Client: Near the end of the target's chain sits an arginine ringed by heavy-chain loops in the starting model. The target is a bacterial inositol-phosphate phosphatase, possibly just one domain, and the binder is an antibody Fv.

Target sequence: MDQALVAASLPAFLPRGSAEIARLIEVIHASQAMRRLGSAALNLCYLAQGRLDAYWATSVKIWDIAAGMLIVRESGGMMTSLSGEAVDFNHPRFAAAATPELHRELLEVLLRIPE

Starting design: VH: QVQLPESGPRLVKPSETLSLTCSVSGESVSSRSSFWTWIRQHPGKGLEWIGNIFSSGITYYSPSLKTRLTISIDTSKNQFYLRLNSATAADTAVYYCARVLIRFSDDPYKLIYEIVWGQGTTVTVSS VL: DIVMTQSPLSLPVTPGEPASISCRSSQSLLRNEGLNWLDWYLQKPGQSPQLLIYLASNRASGVPDRFSGSGSGTYFTLKISRVEAEDVGVYYCMQSLKMPLTFGQGTKVEIK

Predicted structure:
């Protein structure tokens, strides 16, 4: 995690003191760098290509993630809901990483912050 | 094994500052997977959460205590602290520090939630 | 704040018999990821609290299998299938979904 390049897709408005801001700060503290990249589909492609190490999203469109899930899996990565279970297309909030180990580390950082 | 003995004065005068130390062994207070918390228990009553501090320095405080409360970490001593200004008799309690760990196991891939409590220290605020 | 309400507040038990404690929250504890952020603690006389159940239904390490948790959303239950003398103490539910973290009032379990 400390050598990871991480991206996030979060809501456009994030109040100071929100849980989403706190999670962002925890990931900045735990990672090498954060990147702002385009759509969820693009971020998942970069993950599969090894240009991004980890990515989480709480504000994305359901159509952005279906192809990305397959691509990440085919590249040896892992993608789950934010609880580590299957992604729920009715509530498309997820974490993805280039390896299962990095995926676990990302989720551990995200889940310690309550709502 | 993680251990968290609490220490500090057992008697505090009203209007003075209540200051406690939690000394952590078995893990670094800068651990990215853990966060550090203070909880208290009033005589003959239930548990009350005081606040959390994360390795990043982010703090969350109970709204009822927020204006008087400071929680801090010292990574060089591997300790975290509770400071509660303007103490009153209502602050008389047993004070616990605790470590909360959220992690995943490898097989099965499963969320694990762990907490370790200190033994508690009684603080009396004499009116 | 999320209010946690336990029932009963006092529970006299006979060793070998089942026991049940309920916990109700003023808001759903089901986070969007499908996890219920509800924990159960036991505080034995003169001891620090110890975790029994986390995330509604998972036994903490070293907790006997006679303890089980169930429920979702706003209503949760802790069950002891066969009470033993060492199970006396005060049981608390706690929500860890939202700040401020809040506890139920406690249920005092004693041998009658």

What surrounds that arginine?

Consultant: It is target R112, and heavy F35, F54 and I102 lie against it. Every structure and outcome here is computed, with each change judged by how a model rates the predicted interface, so nothing is measured. Numbering runs sequentially along each chain, with no antibody scheme. I call binder residues heavy or light; the rest belong to the target.

Client: The first step combines heavy F54Y, light E33N and light W37Y. What happens?

Consultant: It is predicted to bind worse than the start. Originally heavy F54 rests on R112 and I113, light E33 on L82 and S83, and light W37 on L111. The variant has no reliable pose, so its contacts are unknown and no single substitution can be blamed.

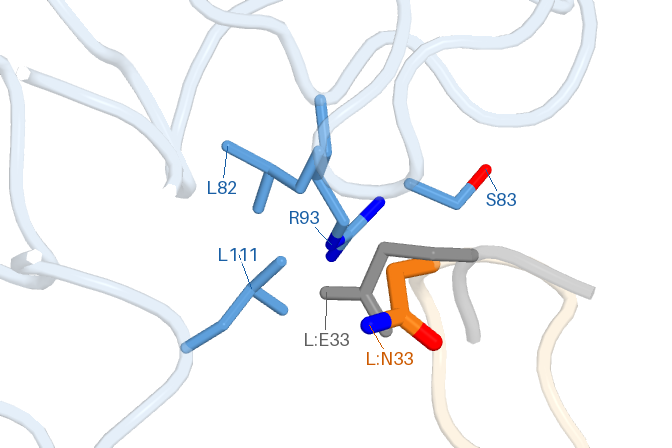
Light E33N near target L82, S83, R93 and L111, with the old side chain gray, the new one orange and target residues blue. Here and below, any dashes link polar atoms that lie close in one sampled model; the text goes by what most predictions agree on, which may be fewer bonds.

Client: What about heavy R32S, I58R and F104R together?

Consultant: Predicted binding is weaker. Heavy R32 hydrogen-bonds to the backbone of A30, heavy I58 touches I25, and heavy F104 nestles among S83, G84, R104, L107 and L111. An arginine beside target R104 could be repelled, but with combined changes and an uncertain pose, that is only a guess.

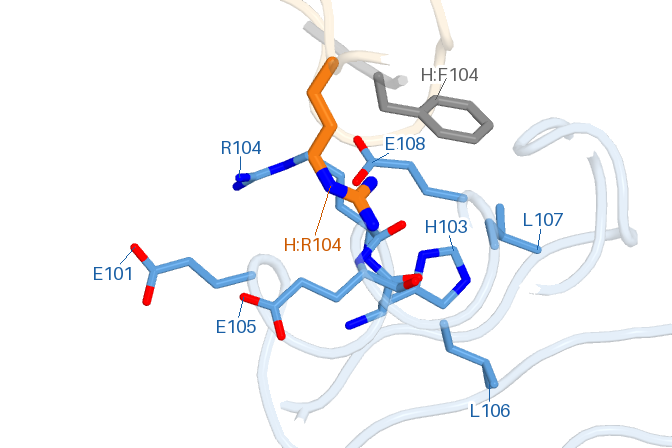
Heavy F104R, overlaid on the earlier pose, along target residues E101 to E108.

Client: And heavy F54N alone?

Consultant: That ranks lower. No dependable pose emerges, but the original CDR-H2 ring covers R112 and I113, and a small polar amide probably cannot replace that broad surface.

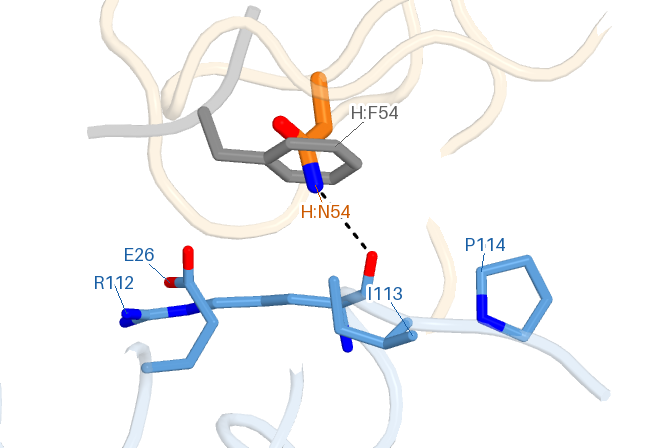
Heavy F54N with target E26, R112, I113 and P114.

Client: How do heavy S56V, heavy D106E and light R31N fare?

Consultant: Predicted affinity decreases. In the starting design, heavy S56 hydrogen-bonds to E26, while heavy D106 forms a salt bridge with R104 and light R31 with E115. Valine lacks the hydroxyl, glutamate reaches farther, and asparagine has no charge. Any of these might matter, and the variant's placement is too uncertain to tell.

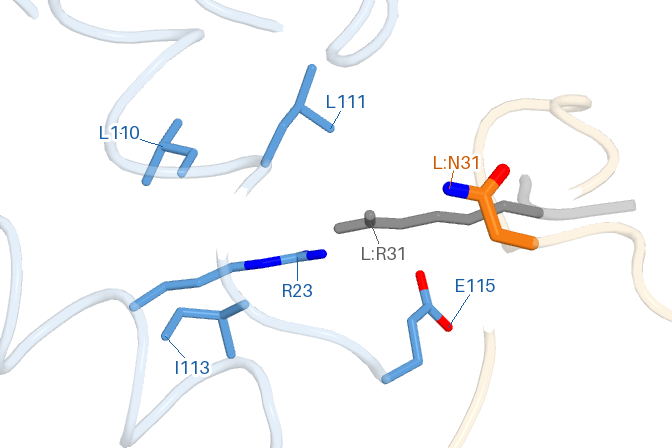
Light R31N with target R23, L110, L111, I113 and E115.

Client: What does heavy F104H do by itself?

Consultant: It is predicted to be harmful. Histidine keeps a ring at this CDR-H3 position, but a more polar one, which plausibly suits the greasy L107 and L111 less well. That is an inference from the old contacts, since the model cannot place the variant with confidence.

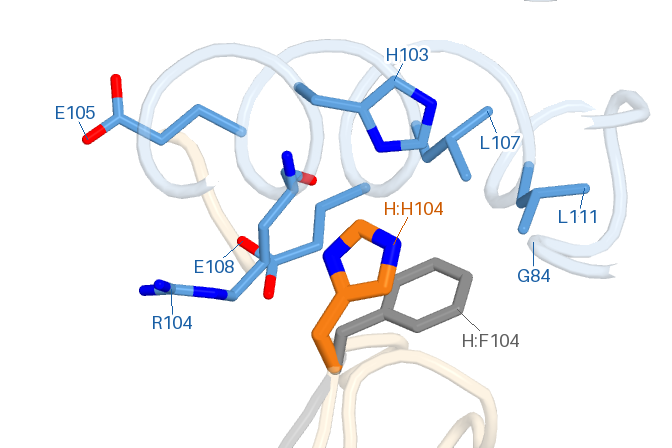
Heavy F104H, overlaid on the earlier pose, near target G84, R104, L107, E108 and L111.

Client: Suppose the step is heavy S33V, Y60I and R103F.

Consultant: The combination ranks lower. Heavy S33 only grazes R112, heavy Y60 skims A22 and I113, and heavy R103 leans on E108. Removing a positive charge beside that glutamate may cost something, though without a trustworthy pose the contacts don't settle it.

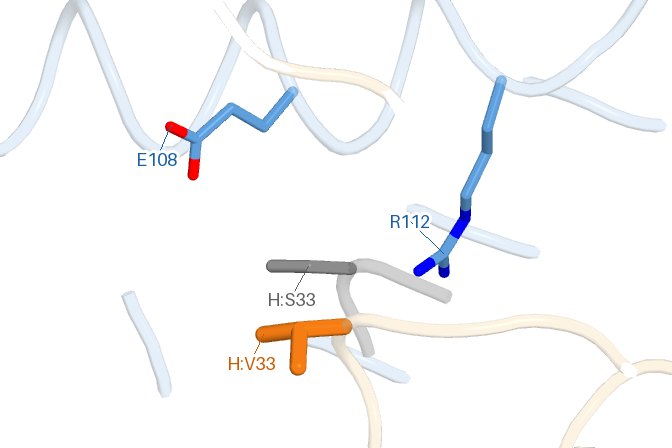
Heavy S33V, overlaid on the earlier pose, with target E108 and R112.

Client: And heavy F54K with light R31H and E33I?

Consultant: This too is predicted to bind worse, with no clear pose. It puts a positive charge where the ring meets R112, and gives up the arginine that pairs with E115. Light position 33, beside L82 and S83, turns nonpolar as well, so the effects cannot be separated. The starting design remains the current lead.

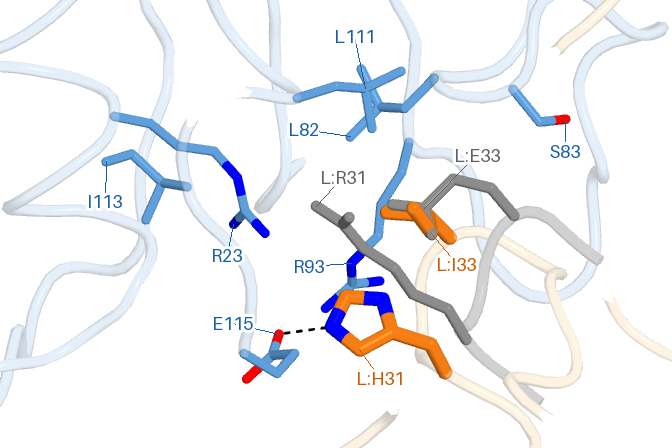
Light E33I and R31H with target R23, L82, S83, R93, L111, I113 and E115.

Client: What comes of light L97S?

Consultant: Predicted binding is far stronger, and this becomes the current lead. The CDR-L3 leucine lies against E115, the target's last residue, and shares a backbone-to-backbone hydrogen bond with it. Serine keeps the bond and drops the side-chain contact. Elsewhere, heavy F54 now reaches E26 and light R31 reaches P114, while light E33 loses its backbone bond to S83. A polar side chain may suit this charged spot better than leucine, although the contacts don't fully explain so large a gain.

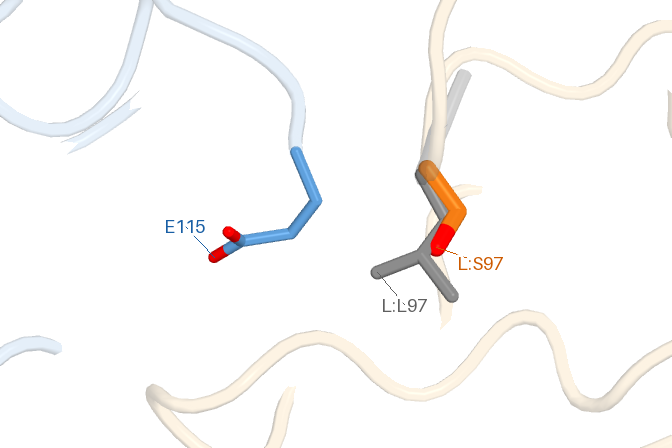
Light L97S beside target E115.

Client: On that background, what about heavy R32N?

Consultant: It is predicted to be harmless, with no real gain, so the current lead stands. Contact with A30 goes, the backbone hydrogen bond to R112 stays, and heavy I58 picks up A22. The long side chain in CDR-H1 seems dispensable here.

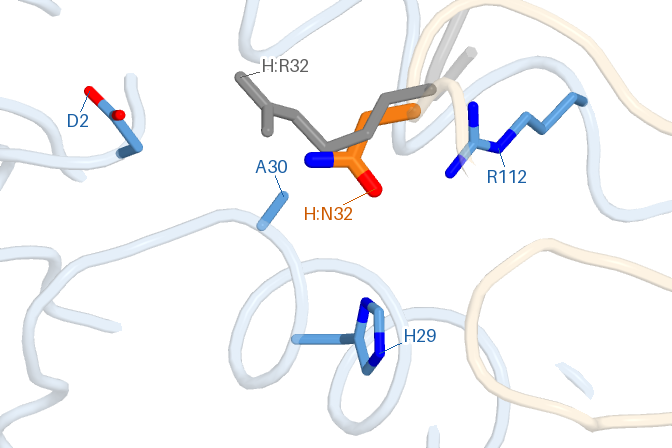
Heavy R32N with target D2, H29, A30 and R112.

Client: And heavy F104V?

Consultant: Predicted affinity is about unchanged, and the substitution is not kept. Valine no longer reaches S83, G84 or L111, but it sits against R104, L107 and E108 and preserves the backbone bond to E108. Heavy D106 gains packing on R104, while heavy Y109 loses M78. Alongside histidine, this suggests that nonpolar character matters more than a ring, though the two are compared with different leads.

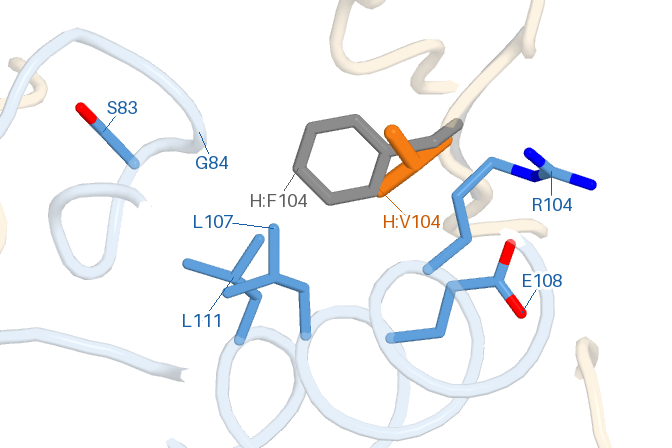
Heavy F104V with target S83, G84, R104, L107, E108 and L111.

Client: How does light E33D compare?

Consultant: It is predicted to bind better and takes over as the current lead. By now this CDR-L1 glutamate lies on L82 and L111, with its charge close to that of E115. The shorter aspartate keeps the packing without that close approach, so reduced repulsion is the likely reason.

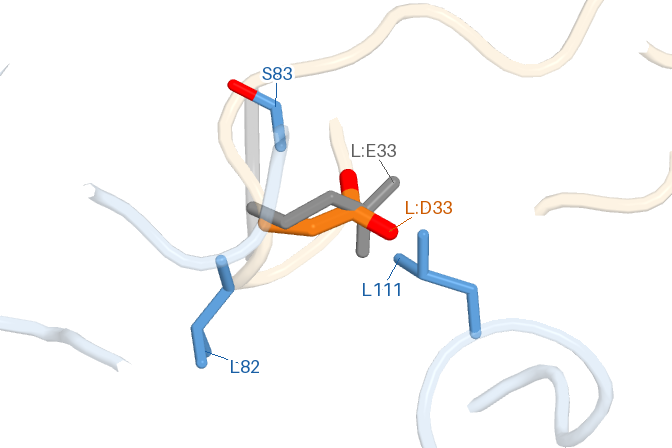
Light E33D with target L82, S83 and L111.

Client: What about heavy S34T?

Consultant: It ranks about level and is not carried forward. Serine and threonine both just brush R112, so the added methyl group apparently has little to act on.

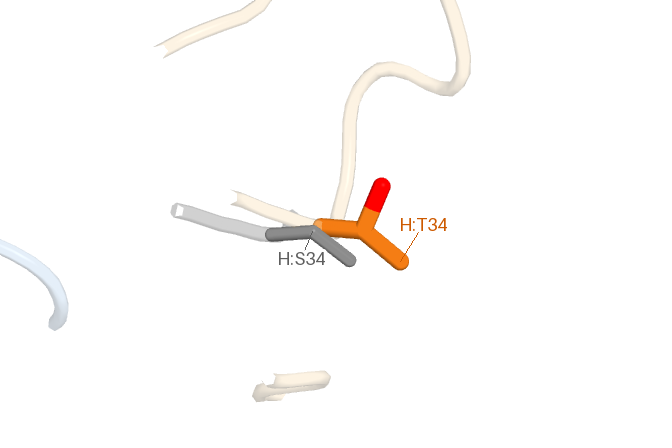
Heavy S34T, with no target residue near enough to be drawn.

Client: Now take heavy I58T with light N32D and S97K.

Consultant: Predicted affinity increases, and all three enter the current lead. Heavy I58 has only glancing contact with I25 and E26, whereas threonine hydrogen-bonds to E26. Light N32 simply rests on R93; aspartate forms salt bridges with R23 and R93, plus backbone hydrogen bonds with R93 and E115. Light K97 retains the backbone bond to E115 and adds packing and a salt bridge.

There are possible costs, since light D32 brings a negative charge near E115 and light R31 loses a hydrogen bond to the I113 backbone. Better matching of charges and polar groups probably outweighs them, but no substitution can be credited individually.

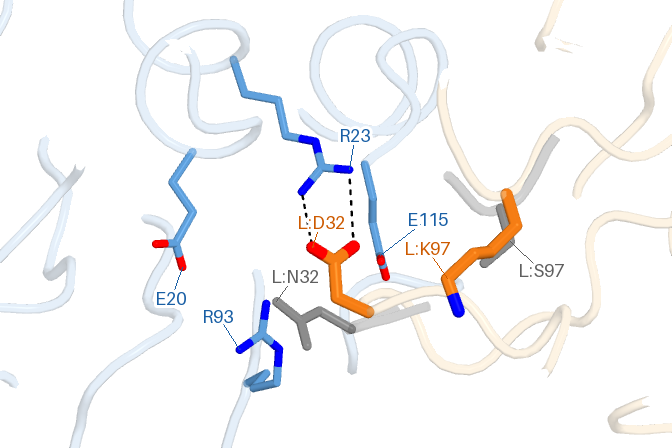
Light N32D and S97K with target E20, R23, R93 and E115.

Client: What does light S96D do?

Consultant: Predicted binding is much weaker. The serine makes only faint contact with P114, and the variant yields no convincing pose, so contacts don't explain the drop. Another acid near the target's acidic tail might be repelled, or it might disturb CDR-L3.

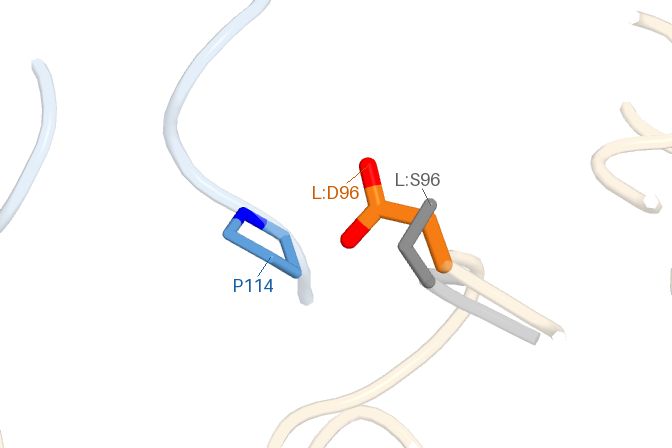
Light S96D, overlaid on the earlier pose, beside target P114.

Client: And heavy F54D?

Consultant: It ranks far lower. Packing on R112 and I113 disappears, and the aspartate ends up near the like-charged E26. Heavy S56 and T58 both lose their hydrogen bonds to E26, and heavy S56 also leaves H29. As with asparagine, losing the ring is probably costly, and here repulsion may unsettle the rest of the loop.

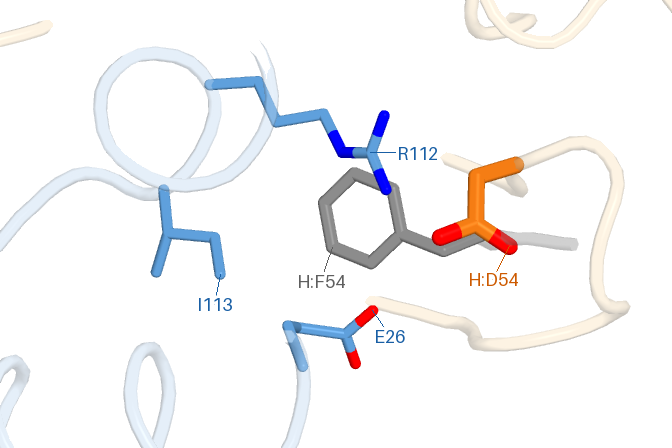
Heavy F54D with target E26, R112 and I113.

Client: Which design comes out on top?

Consultant: The one carrying heavy I58T and light N32D, E33D and L97K, the lysine arriving by way of serine. It is predicted to bind far better than the start, though the modelled interface is only moderately confident.

Final design: VH: QVQLPESGPRLVKPSETLSLTCSVSGESVSSRSSFWTWIRQHPGKGLEWIGNIFSSGTTYYSPSLKTRLTISIDTSKNQFYLRLNSATAADTAVYYCARVLIRFSDDPYKLIYEIVWGQGTTVTVSS VL: DIVMTQSPLSLPVTPGEPASISCRSSQSLLRDDGLNWLDWYLQKPGQSPQLLIYLASNRASGVPDRFSGSGSGTYFTLKISRVEAEDVGVYYCMQSKKMPLTFGQGTKVEIK

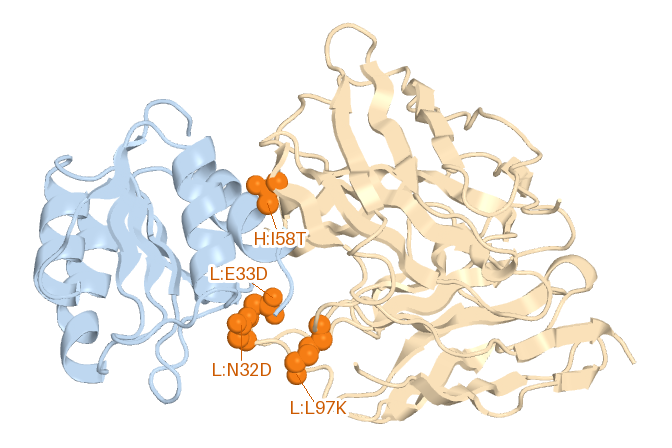
The final complex, with the target pale blue, the binder pale orange and side chains that differ from the start as orange spheres.

Client: So what does this target want from a binder?

Consultant: The predictions favor nonpolar cover over the stretch from L107 to I113, with matched polar groups around it. That means phenylalanine at heavy 54 against R112 and I113, and a nonpolar residue at heavy 104, where phenylalanine or valine serves. Heavy F35, I102, D106 and Y109 also hold their contacts in the final model, though none is tested alone.

Around the target's tail, they favor a polar residue at light 97 that keeps the backbone bond to E115, and aspartate over glutamate at light 33. As a group, lysine at light 97, aspartate at light 32 facing R23 and R93, and threonine at heavy 58 facing E26 are predicted to help. Heavy 32 and 34 tolerate the changes tried. The predictions argue against asparagine or aspartate at heavy 54, histidine at heavy 104, and aspartate at light 96.